Mutations at the interface between an antibody Fv and BamE

The target was the outer membrane protein assembly factor BamE from Desulfosediminicola, possibly a single domain of it: MKIYPLIGFDDIQFGYTRTQVQDILGDPSFSEIIEFPDGGSTDSWIYEDSGIELNFDSEEKFRLTRITFSSENAQFEGVCVIGKSEKELLQKFPQLFLDESADEFGKSYEYPEKEASFWFVDGKVANFTLFVPFDDSGKNIIWPK

The starting binder was an antibody Fv with a heavy chain (HC) and a light chain (LC): VH: QVQLVQSGAELKKPGSSVKVSCKASGYTITSGIMNWVKQAPGQGLEWIGRILASRGRIHYNQDFKDKATLTVDKSTNTAYMELSSLRSEDTAVYYCARQNENAALDWGQGTLVTVSS VL: DIQMTQSPSTLSASVGDRVTITCKASENIVIALSWYQQKPGKAPKLLIYGADNLETGVPSRFSGSGSGTDFTLTISSLQPDDFATYYCGQNNKRPLTFGQGTKVEVK

Predicted starting complex, target first:
């Protein structure tokens, strides 16, 4: 599996529809539509065997906007990051900044240049998420292609 | 080799504004984070803010939120910092400082801004 | 905001002396600490990044150590070129913050 920050992974890209993803990956192990308080929703697809979660936002016509990896074999920039401590991760990626909005379940570091975040549980990386990037105005999504 | 070359010294009246430039060479300025730092005469270093222009991400130190405006012109590979409503306490050397691959700062030569009544 | 406190504020030393400067963070910054050297009228120059990594071109007499909240810059044998002001700076959390500086001057 090859992971491309700002773009996607393997044959999957940000901006793909649920049908396009289903044609490539098949049905998810589990899916759930999650409503937002301010309106809109995301359709969350979980592929348990590969450790992948996909999010398709209703405000983007249910196109893919977030991809989360939790498999120990998932490589960020060529590094297997799942299970690393804070120190180990910062030694590999010193550009990471602590996200000030930590909650009771853990803390998060962000990598702004790559539009990625790293979620810690019990002092170790549990998963990392890729986000679709915005343009230089900060208002418009840059879809791959 | 990365280099940051800043505009020359400025002598300004109180109430005016100034725009300091920082021309980058050896890398594409929009690909990374540019910081700005103030050093008042005989004082330490105070972070003003940072810009990642390719993503429209700008973060200001709260103390400079209404003082400084950060921009980038990607066609000239140049970062800018504008200071508004200048006062005597704004007299300082101002540095642009690129965040390098090791999350440390590579500094420009500095620009002296003097505000004199 | 993370406060960075350096000790001492001023240090008088002779060529050949071992110089030690400390930097304390008010919160855990893991290893997100850099050391800078500044001479009068010049921009700061990066010496050490990631707490203990020597920047390319910096003499090996400079070394850094520490993690968490307590960090040290050491100059093993002070040279004439090393009389300057030294700053630590943290890049773990916004706003970026610096120590107040340590001036190393001729005894």
């Amino acid at each position: 599996m090859k992971i491309y920050p700002l773009i996607g992974f393997d044959d999957i890209q940000f901006g793909y529809t649920r049908t396009q993803v289903q044609d490539i990956l098949g049905d998810p192990s589990f899916s759930e539509i999650i409503e937002f308080p301010d309106g809109g929703s995301t359709d969350s697809w979980i592929y348990e065997d590969s450790g992948i979660e996909l999010n398709f936002d209703s405000e983007e016509k249910f196109r893919l906007t977030r991809i989360t990896f939790s498999s120990e074999n998932a490589q960020f920039e060529g590094v297997c990051v799942i299970g690393k401590s804070e120190k180990e991760l910062l030694q590999k990626f010193p550009q990471l900044f602590l996200d000030e909005s930590a909650d009771e379940f853990g803390k998060s570091y962000e990598y702004p240049e790559k539009e990625a975040s790293f979620w810690f549980v019990d002092g170790k990386v549990a998963n990392f998420t890729l986000f679709v990037p915005f343009d230089d105005s900060g208002k418009n999504i840059i879809w791959p292609k | 080799q990365v280099q940051l070359v800043q505009s020359g010294a400025e002598l300004k009246k109180p109430g005016s504004s100034v725009k300091v430039s920082c021309k980058a060479s050896g890398y594409t300025i929009t690909s990374g984070i540019m910081n700005w730092v103030k050093q008042a005469p005989g004082q330490g270093l105070e972070w003003i803010g940072r810009i990642l222009a390719s993503r429209g991400r700008i973060h200001y130190n709260q103390d400079f939120k209404d003082k400084a405006t950060l921009t980038v012109d990607k066609s000239t590979n140049t970062a800018y910092m504008e200071l508004s409503s200048l006062r005597s306490e704004d007299t300082a050397v101002y540095y642009c400082a690129r965040q390098n691959e090791n999350a440390a700062l590579d500094w420009g030569q500095g620009t002296l801004v003097t505000v004199s009544s | 905001d993370i406060q960075m406190t350096q000790s001492p504020s001023t240090l008088s030393a002779s060529v050949g002396d071992r110089v030690t400067i400390t930097c304390k963070a008010s919160e855990n910054i893991v290893i997100a600490l850099s050391w800078y050297q500044q001479k009068p009228g010049k921009a700061p120059k990066l010496l050490i990044y990631g707490a203990d990594n020597l920047e390319t071109g910096v003499p090996s007499r400079f070394s850094g150590s520490g993690s968490g909240t307590d960090f040290t810059l050491t100059i093993s044998s002070l040279q004439p070129d090393d009389f300057a002001t030294y700053y630590c700076g943290q890049n773990n959390k916004r706003p970026l913050t610096f120590g107040q500086g340590t001036k190393v001057e001729v005894k």

The site had a mixed character. The light chain lay against a target helix bearing Glu86, Lys87, Leu90 and Gln91, and followed the loop containing Phe97, Leu98 and Glu100. Heavy-chain CDR-H3 reached Pro94 and Gln95 in that loop, while CDR-H1 and CDR-H2 covered the region of Pro112, Glu113 and Glu115. Numbering is sequential along each chain; binder residues are marked HC or LC, and unmarked residues belong to the target.

All structures and binding effects described here were computed, not measured, and may be mistaken. Each design was made from the running best and compared with it.

The first design, LC K93R in CDR-L3, improved predicted binding. The lysine had packed against Glu100, whereas the arginine lay on Leu98, and HC Gln99 gained contact with Phe97. Arginine keeps the positive charge but ends in a broader, flatter group, which may have fitted this partly hydrophobic, partly acidic loop better. This design became the running best.

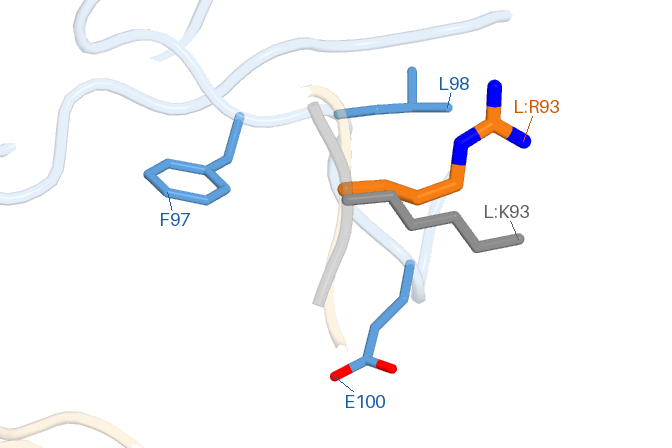
LC K93R beside Phe97, Leu98 and Glu100, with the old side chain in gray, the new one in orange and target residues in blue. Here and below, any dashes link polar atoms that lie close in one sampled model; the description keeps to bonds found in a majority of the models.

Combining HC S31D in CDR-H1 with LC R94L in CDR-L3 gave a better predicted binder. HC residue 31 only grazed Glu113, as either serine or aspartate. LC Arg94 had formed salt bridges with Glu100 and Glu110, and the leucine exchanged these for packing on Phe97, a ring with which HC Gln99 and LC Leu96 lost contact. A nonpolar side chain on an aromatic ring could be worth more than exposed ion pairs, but the gain could not be assigned to either mutation alone. Both were carried forward.

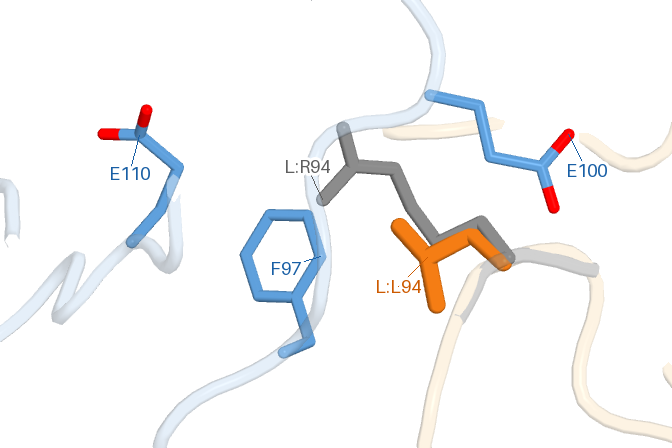
LC R94L with target residues Phe97, Glu100 and Glu110.

Predicted binding was reduced by LC R93N. In the model of the running best, the arginine lay along both Leu98 and Glu100 and formed a salt bridge with the latter. The shorter, neutral asparagine retained only Leu98, suggesting that reach and positive charge were useful here. LC Arg93 was kept.

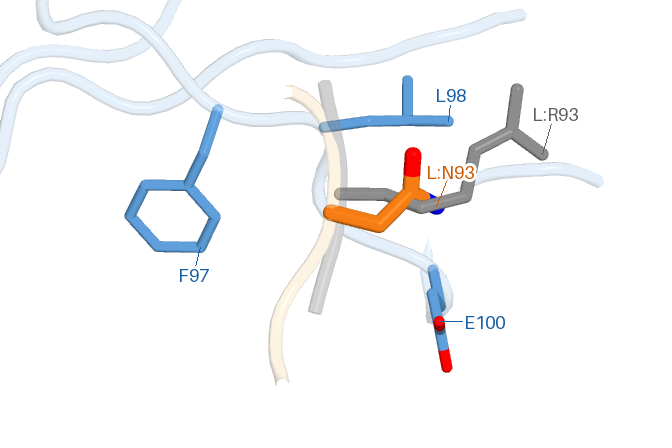
LC R93N with target residues Phe97, Leu98 and Glu100.

LC N92Y, at the adjacent CDR-L3 position, produced a poorer predicted binder. The asparagine had made a backbone-to-backbone hydrogen bond with Leu98 and a hydrogen bond to Tyr109. Tyrosine preserved these, packed on both residues and added a hydrogen bond to Glu86, but LC Arg93 no longer packed on Glu100. The extra contacts thus brought no net benefit, perhaps because the ring was awkward to accommodate.

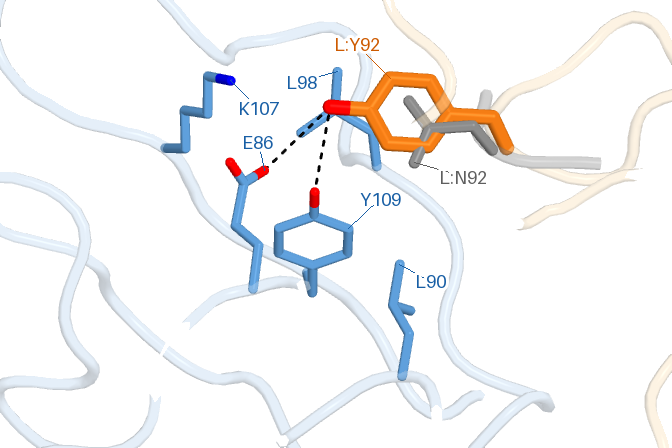
LC N92Y among target residues Glu86, Leu90, Leu98, Lys107 and Tyr109.

With LC N92W, predicted binding was greatly reduced. Tryptophan also maintained the hydrogen bonds to the Leu98 backbone and to Tyr109 while packing on both residues, and this time LC Arg93 lost its salt bridge to Glu100. A heavier penalty for a larger ring was consistent with limited room at this position, and LC Asn92 stayed.

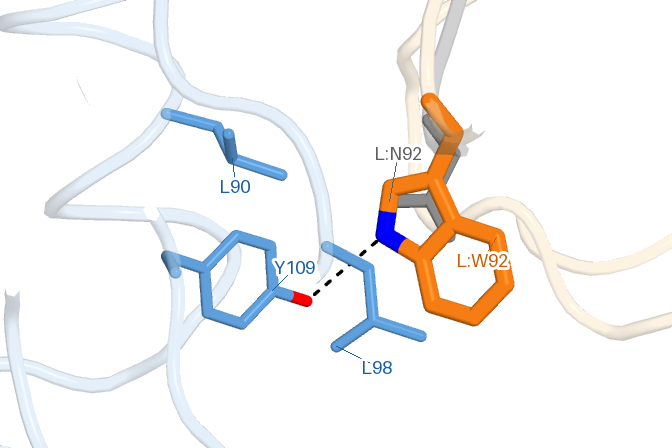
LC N92W with target residues Leu90, Leu98 and Tyr109.

The CDR-L1 mutation LC I31S gave a much poorer predicted binder. Isoleucine had rested on Lys87, Leu90 and Gln91 of the helix, whereas serine made no stable contact with the target. The carbon-rich stems of lysine and glutamine can form a nonpolar surface with a neighbouring leucine, and serine was probably too small and polar to cover it.

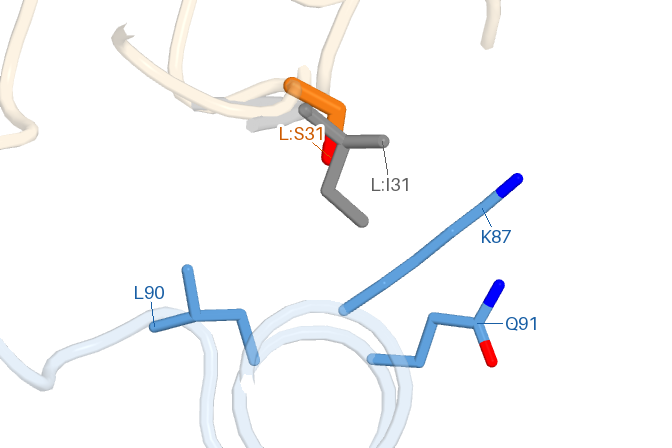
LC I31S facing target residues Lys87, Leu90 and Gln91.

HC R57K in CDR-H2 left predicted binding essentially unchanged. The arginine had formed a salt bridge with Glu115, which the lysine only brushed. That ion pair apparently contributed little, possibly because HC Arg55 also paired with Glu115 or because lysine kept a positive charge nearby. The running best was retained.

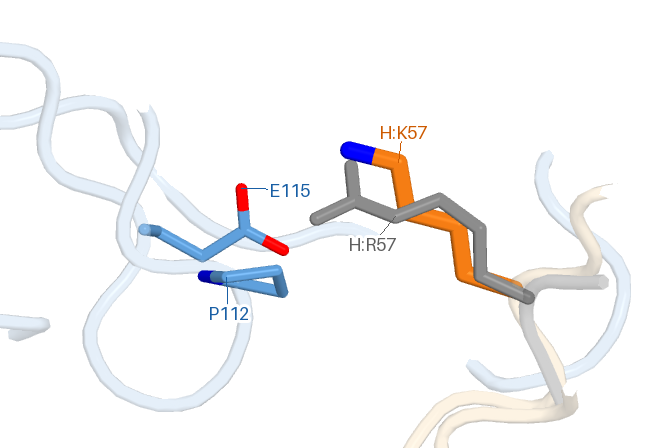
HC R57K with target residues Pro112 and Glu115.

In CDR-H3, HC N100Y reduced predicted binding. Asparagine and tyrosine each made only marginal contact with Gln95, so the aromatic ring found no new surface on the target. The contacts did not explain the loss.

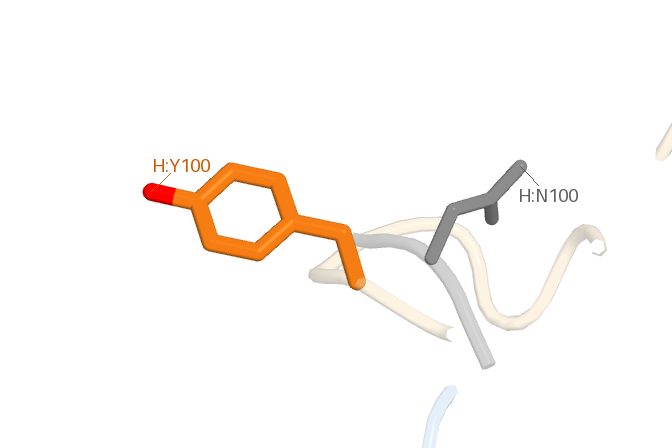
HC N100Y, with no target residue close enough to be drawn.

A design that paired the reversion HC D31S with LC N91P in CDR-L3 was a poorer predicted binder. HC residue 31 remained at the fringe of Glu113. LC Asn91 had lightly contacted Pro94, Leu96 and Phe97, of which the proline grazed only Phe97. In addition, LC Asn92 lost its hydrogen bond to Tyr109, and LC Glu27 came close to the similarly charged Glu100. Proline restricts the backbone and may have shifted CDR-L3, although its effect could not be separated from that of the reversion. Neither mutation was kept.

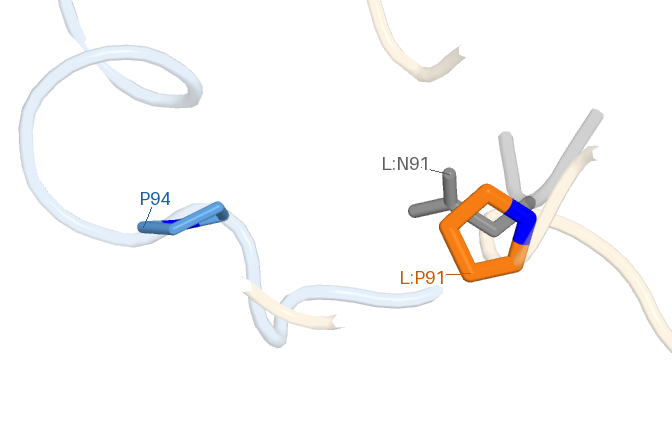
LC N91P beside target residue Pro94.

Predicted binding was about the same after HC D31E. Glutamate preserved the negative charge and, like aspartate, scarcely reached Glu113. Side-chain length seemed to matter little at this peripheral position, and HC Asp31 remained in the running best.

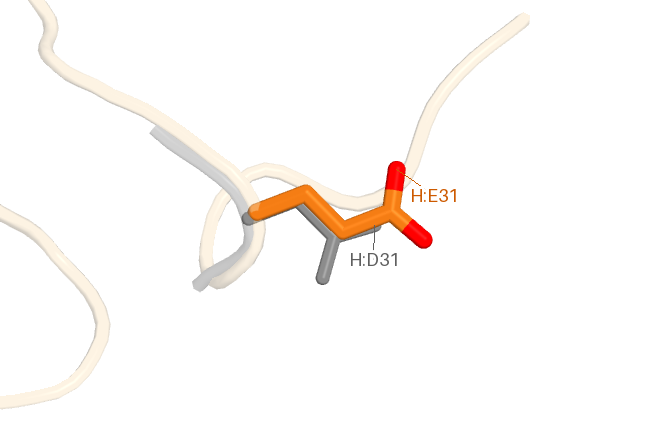
HC D31E, with no target residue near enough to be shown.

LC V30A in CDR-L1 sharply reduced predicted binding. Valine had packed against Glu86, Lys87 and Leu90, while alanine reached only Glu86. Removing the branches of the side chain probably left the nonpolar face of the helix partly uncovered. Together with LC I31S, this indicated that both adjacent aliphatic residues were needed there.

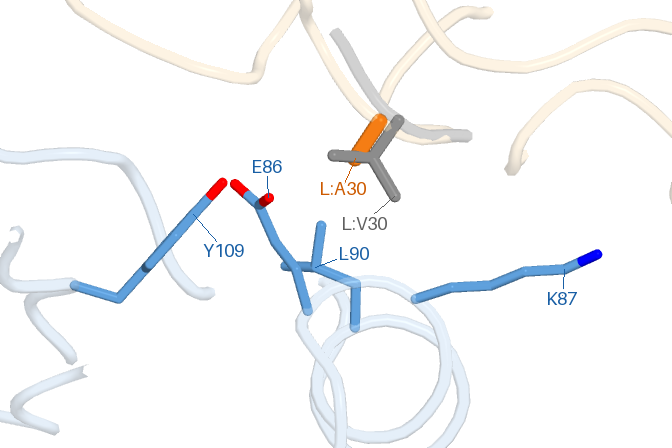
LC V30A with target residues Glu86, Lys87, Leu90 and Tyr109.

The design carrying LC N92F was a poorer predicted binder. Phenylalanine kept the backbone hydrogen bond with Leu98 and packed on Leu98 and Tyr109, but lacked the asparagine's hydrogen bond to Tyr109. That missing bond could not be a general explanation, since tyrosine and tryptophan had preserved it and also fared worse. Aromatic bulk was the shared feature and the likelier cause.

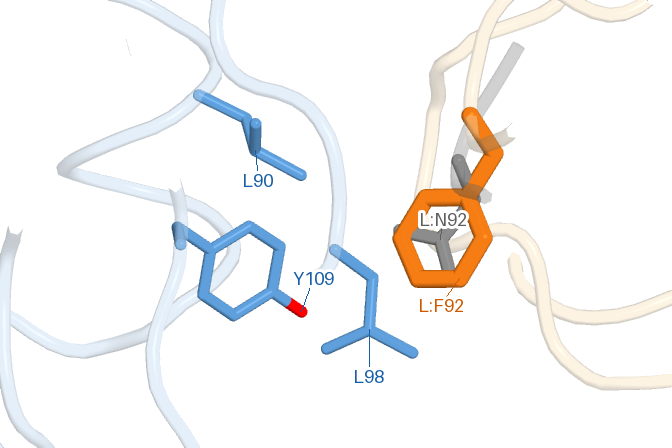
LC N92F with target residues Leu90, Leu98 and Tyr109.

A large reduction in predicted binding followed LC N91L. The asparagine had lain in light contact with Pro94, Leu96 and Phe97, and the leucine grazed only Leu96 and Phe97. So small a change in contacts did not account for the size of the effect. A polar side chain may have been needed beside the target backbone or to support CDR-L3, which would also fit the result for the proline-containing design.

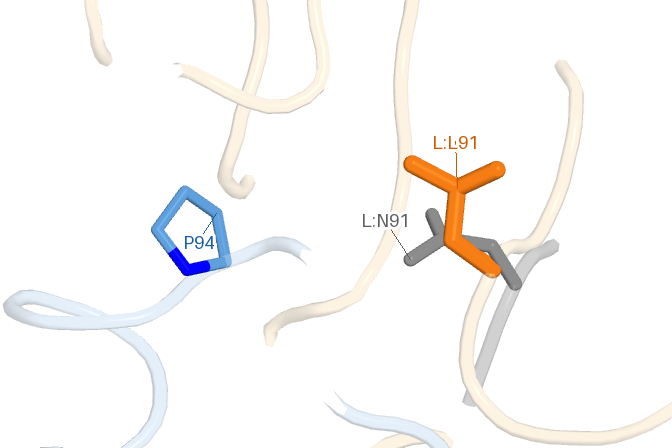
LC N91L beside target residue Pro94.

HC N100L reduced predicted binding. The asparagine had been barely in contact with Gln95, and the leucine formed a hydrogen bond to it through the backbone. Such a bond does not require a leucine side chain, and the contacts offered no reason for the decline. HC Asn100 was kept.

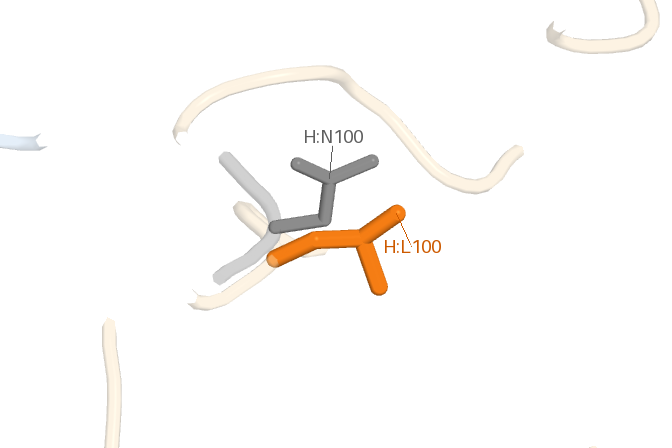
HC N100L, with no target residue close enough to be drawn.

Introducing HC I33F into CDR-H1 improved predicted binding. Isoleucine had packed on Glu113 alone, whereas phenylalanine covered Pro112 as well. Nearby, HC His59 replaced HC Arg50 in contact with Phe97. Aromatic rings often pack well against proline, and this broader coverage plausibly underlay the gain. The design became the running best.

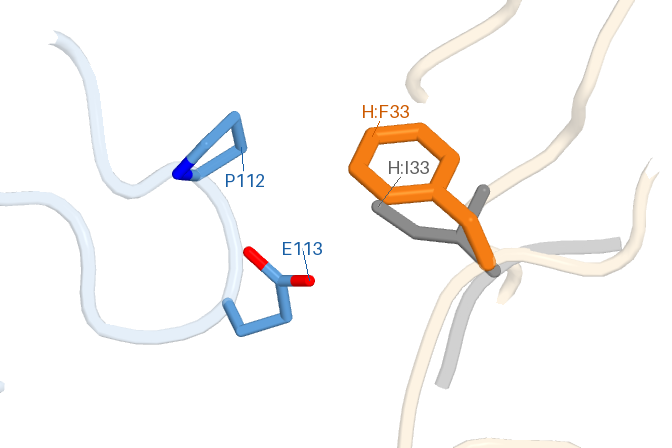
HC I33F against target residues Pro112 and Glu113.

On this background, HC N100M made no appreciable difference to predicted binding. The asparagine now made a backbone hydrogen bond to Gln95, which methionine preserved, and HC Arg55 gained a backbone-to-backbone hydrogen bond with Asp136. Flexible methionine may have been easier to accommodate than tyrosine or leucine, but those had been tested before HC Phe33 was present, so the comparison was indirect. The mutation was not carried forward.

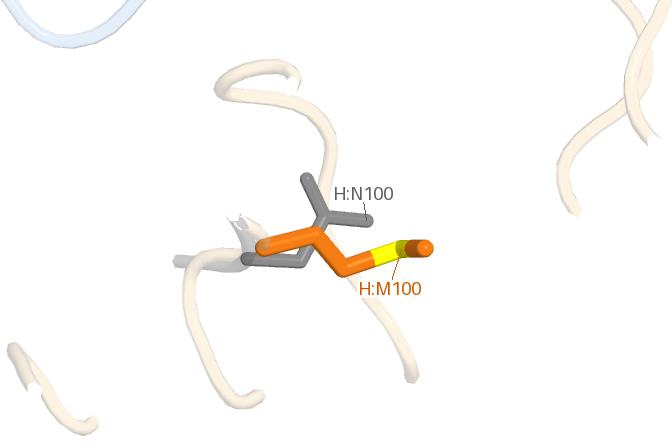
HC N100M, with no target residue near enough to be shown.

HC G32A and HC F33L together yielded a poorer predicted binder. The glycine had grazed Glu113, but the alanine had no lasting target contact, and the leucine kept Glu113 while losing Pro112. Contacts of HC His59 with Phe97 and HC Ala103 with Gln95 disappeared, the backbone hydrogen bond to Gln95 passed from HC Asn100 to HC Glu101, and HC Arg55 gained packing on Phe134. The loss agreed with a preference for a ring over Pro112, although replacing the flexible glycine could also have contributed. Both mutations were discarded.

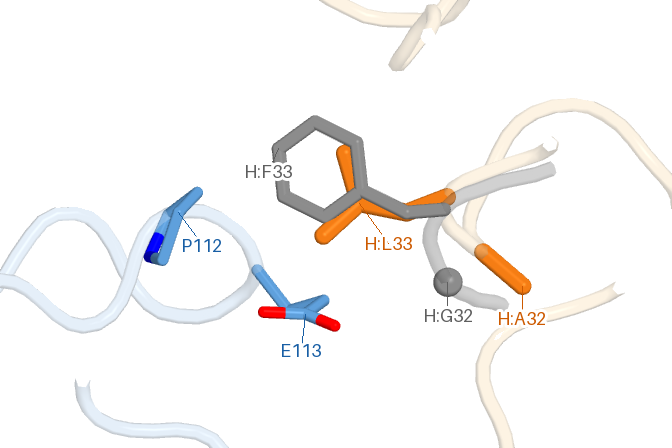
HC F33L and HC G32A with target residues Pro112 and Glu113.

The best design overall therefore carried HC S31D, HC I33F, LC K93R and LC R94L. It was a far better predicted binder than the starting Fv, and its interface was modelled with confidence.

Its sequence was: VH: QVQLVQSGAELKKPGSSVKVSCKASGYTITDGFMNWVKQAPGQGLEWIGRILASRGRIHYNQDFKDKATLTVDKSTNTAYMELSSLRSEDTAVYYCARQNENAALDWGQGTLVTVSS VL: DIQMTQSPSTLSASVGDRVTITCKASENIVIALSWYQQKPGKAPKLLIYGADNLETGVPSRFSGSGSGTDFTLTISSLQPDDFATYYCGQNNRLPLTFGQGTKVEVK

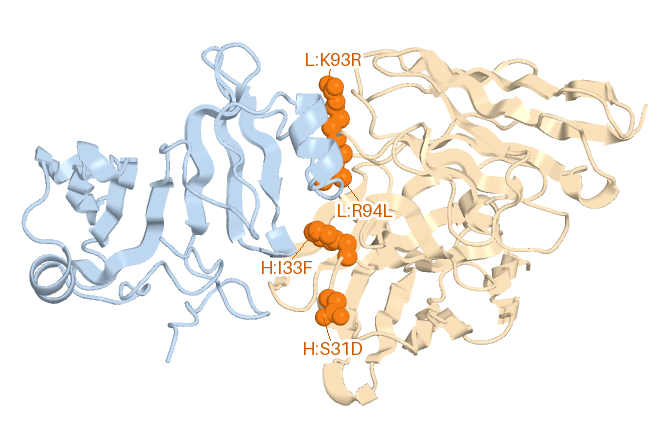
The whole final complex, with the target in pale blue, the binder in pale orange and side chains that differ from the start as orange spheres.

Taken together, the predictions favored close nonpolar packing at both ends of the site. The helix face around Lys87 and Leu90 called for branched aliphatic side chains, as supplied by LC Val30 and LC Ile31. Pro112 and Glu113 were better covered by aromatic HC Phe33 than by isoleucine, with HC Leu52 packing alongside. LC Leu94 on Phe97 fitted the same pattern, although it was only introduced together with HC Asp31.

Along the intervening target loop, the predictions favored compact polar residues followed by a long basic one. In the final model, LC Asn91 hydrogen-bonded to the Pro94 backbone, LC Asn92 to the Leu98 backbone and Tyr109, and LC Arg93 lay across Leu98 and Glu100. Salt bridges from HC Arg55 and HC Arg57 to Glu115, and from HC Lys74 to Asp136, also featured, but only HC Arg57 was varied, and lysine served about equally well. The changes to avoid, by these predictions, were smaller side chains at LC 30 and 31, leucine and possibly proline at LC 91, aromatic rings at LC 92, asparagine at LC 93, and tyrosine or leucine at HC 100.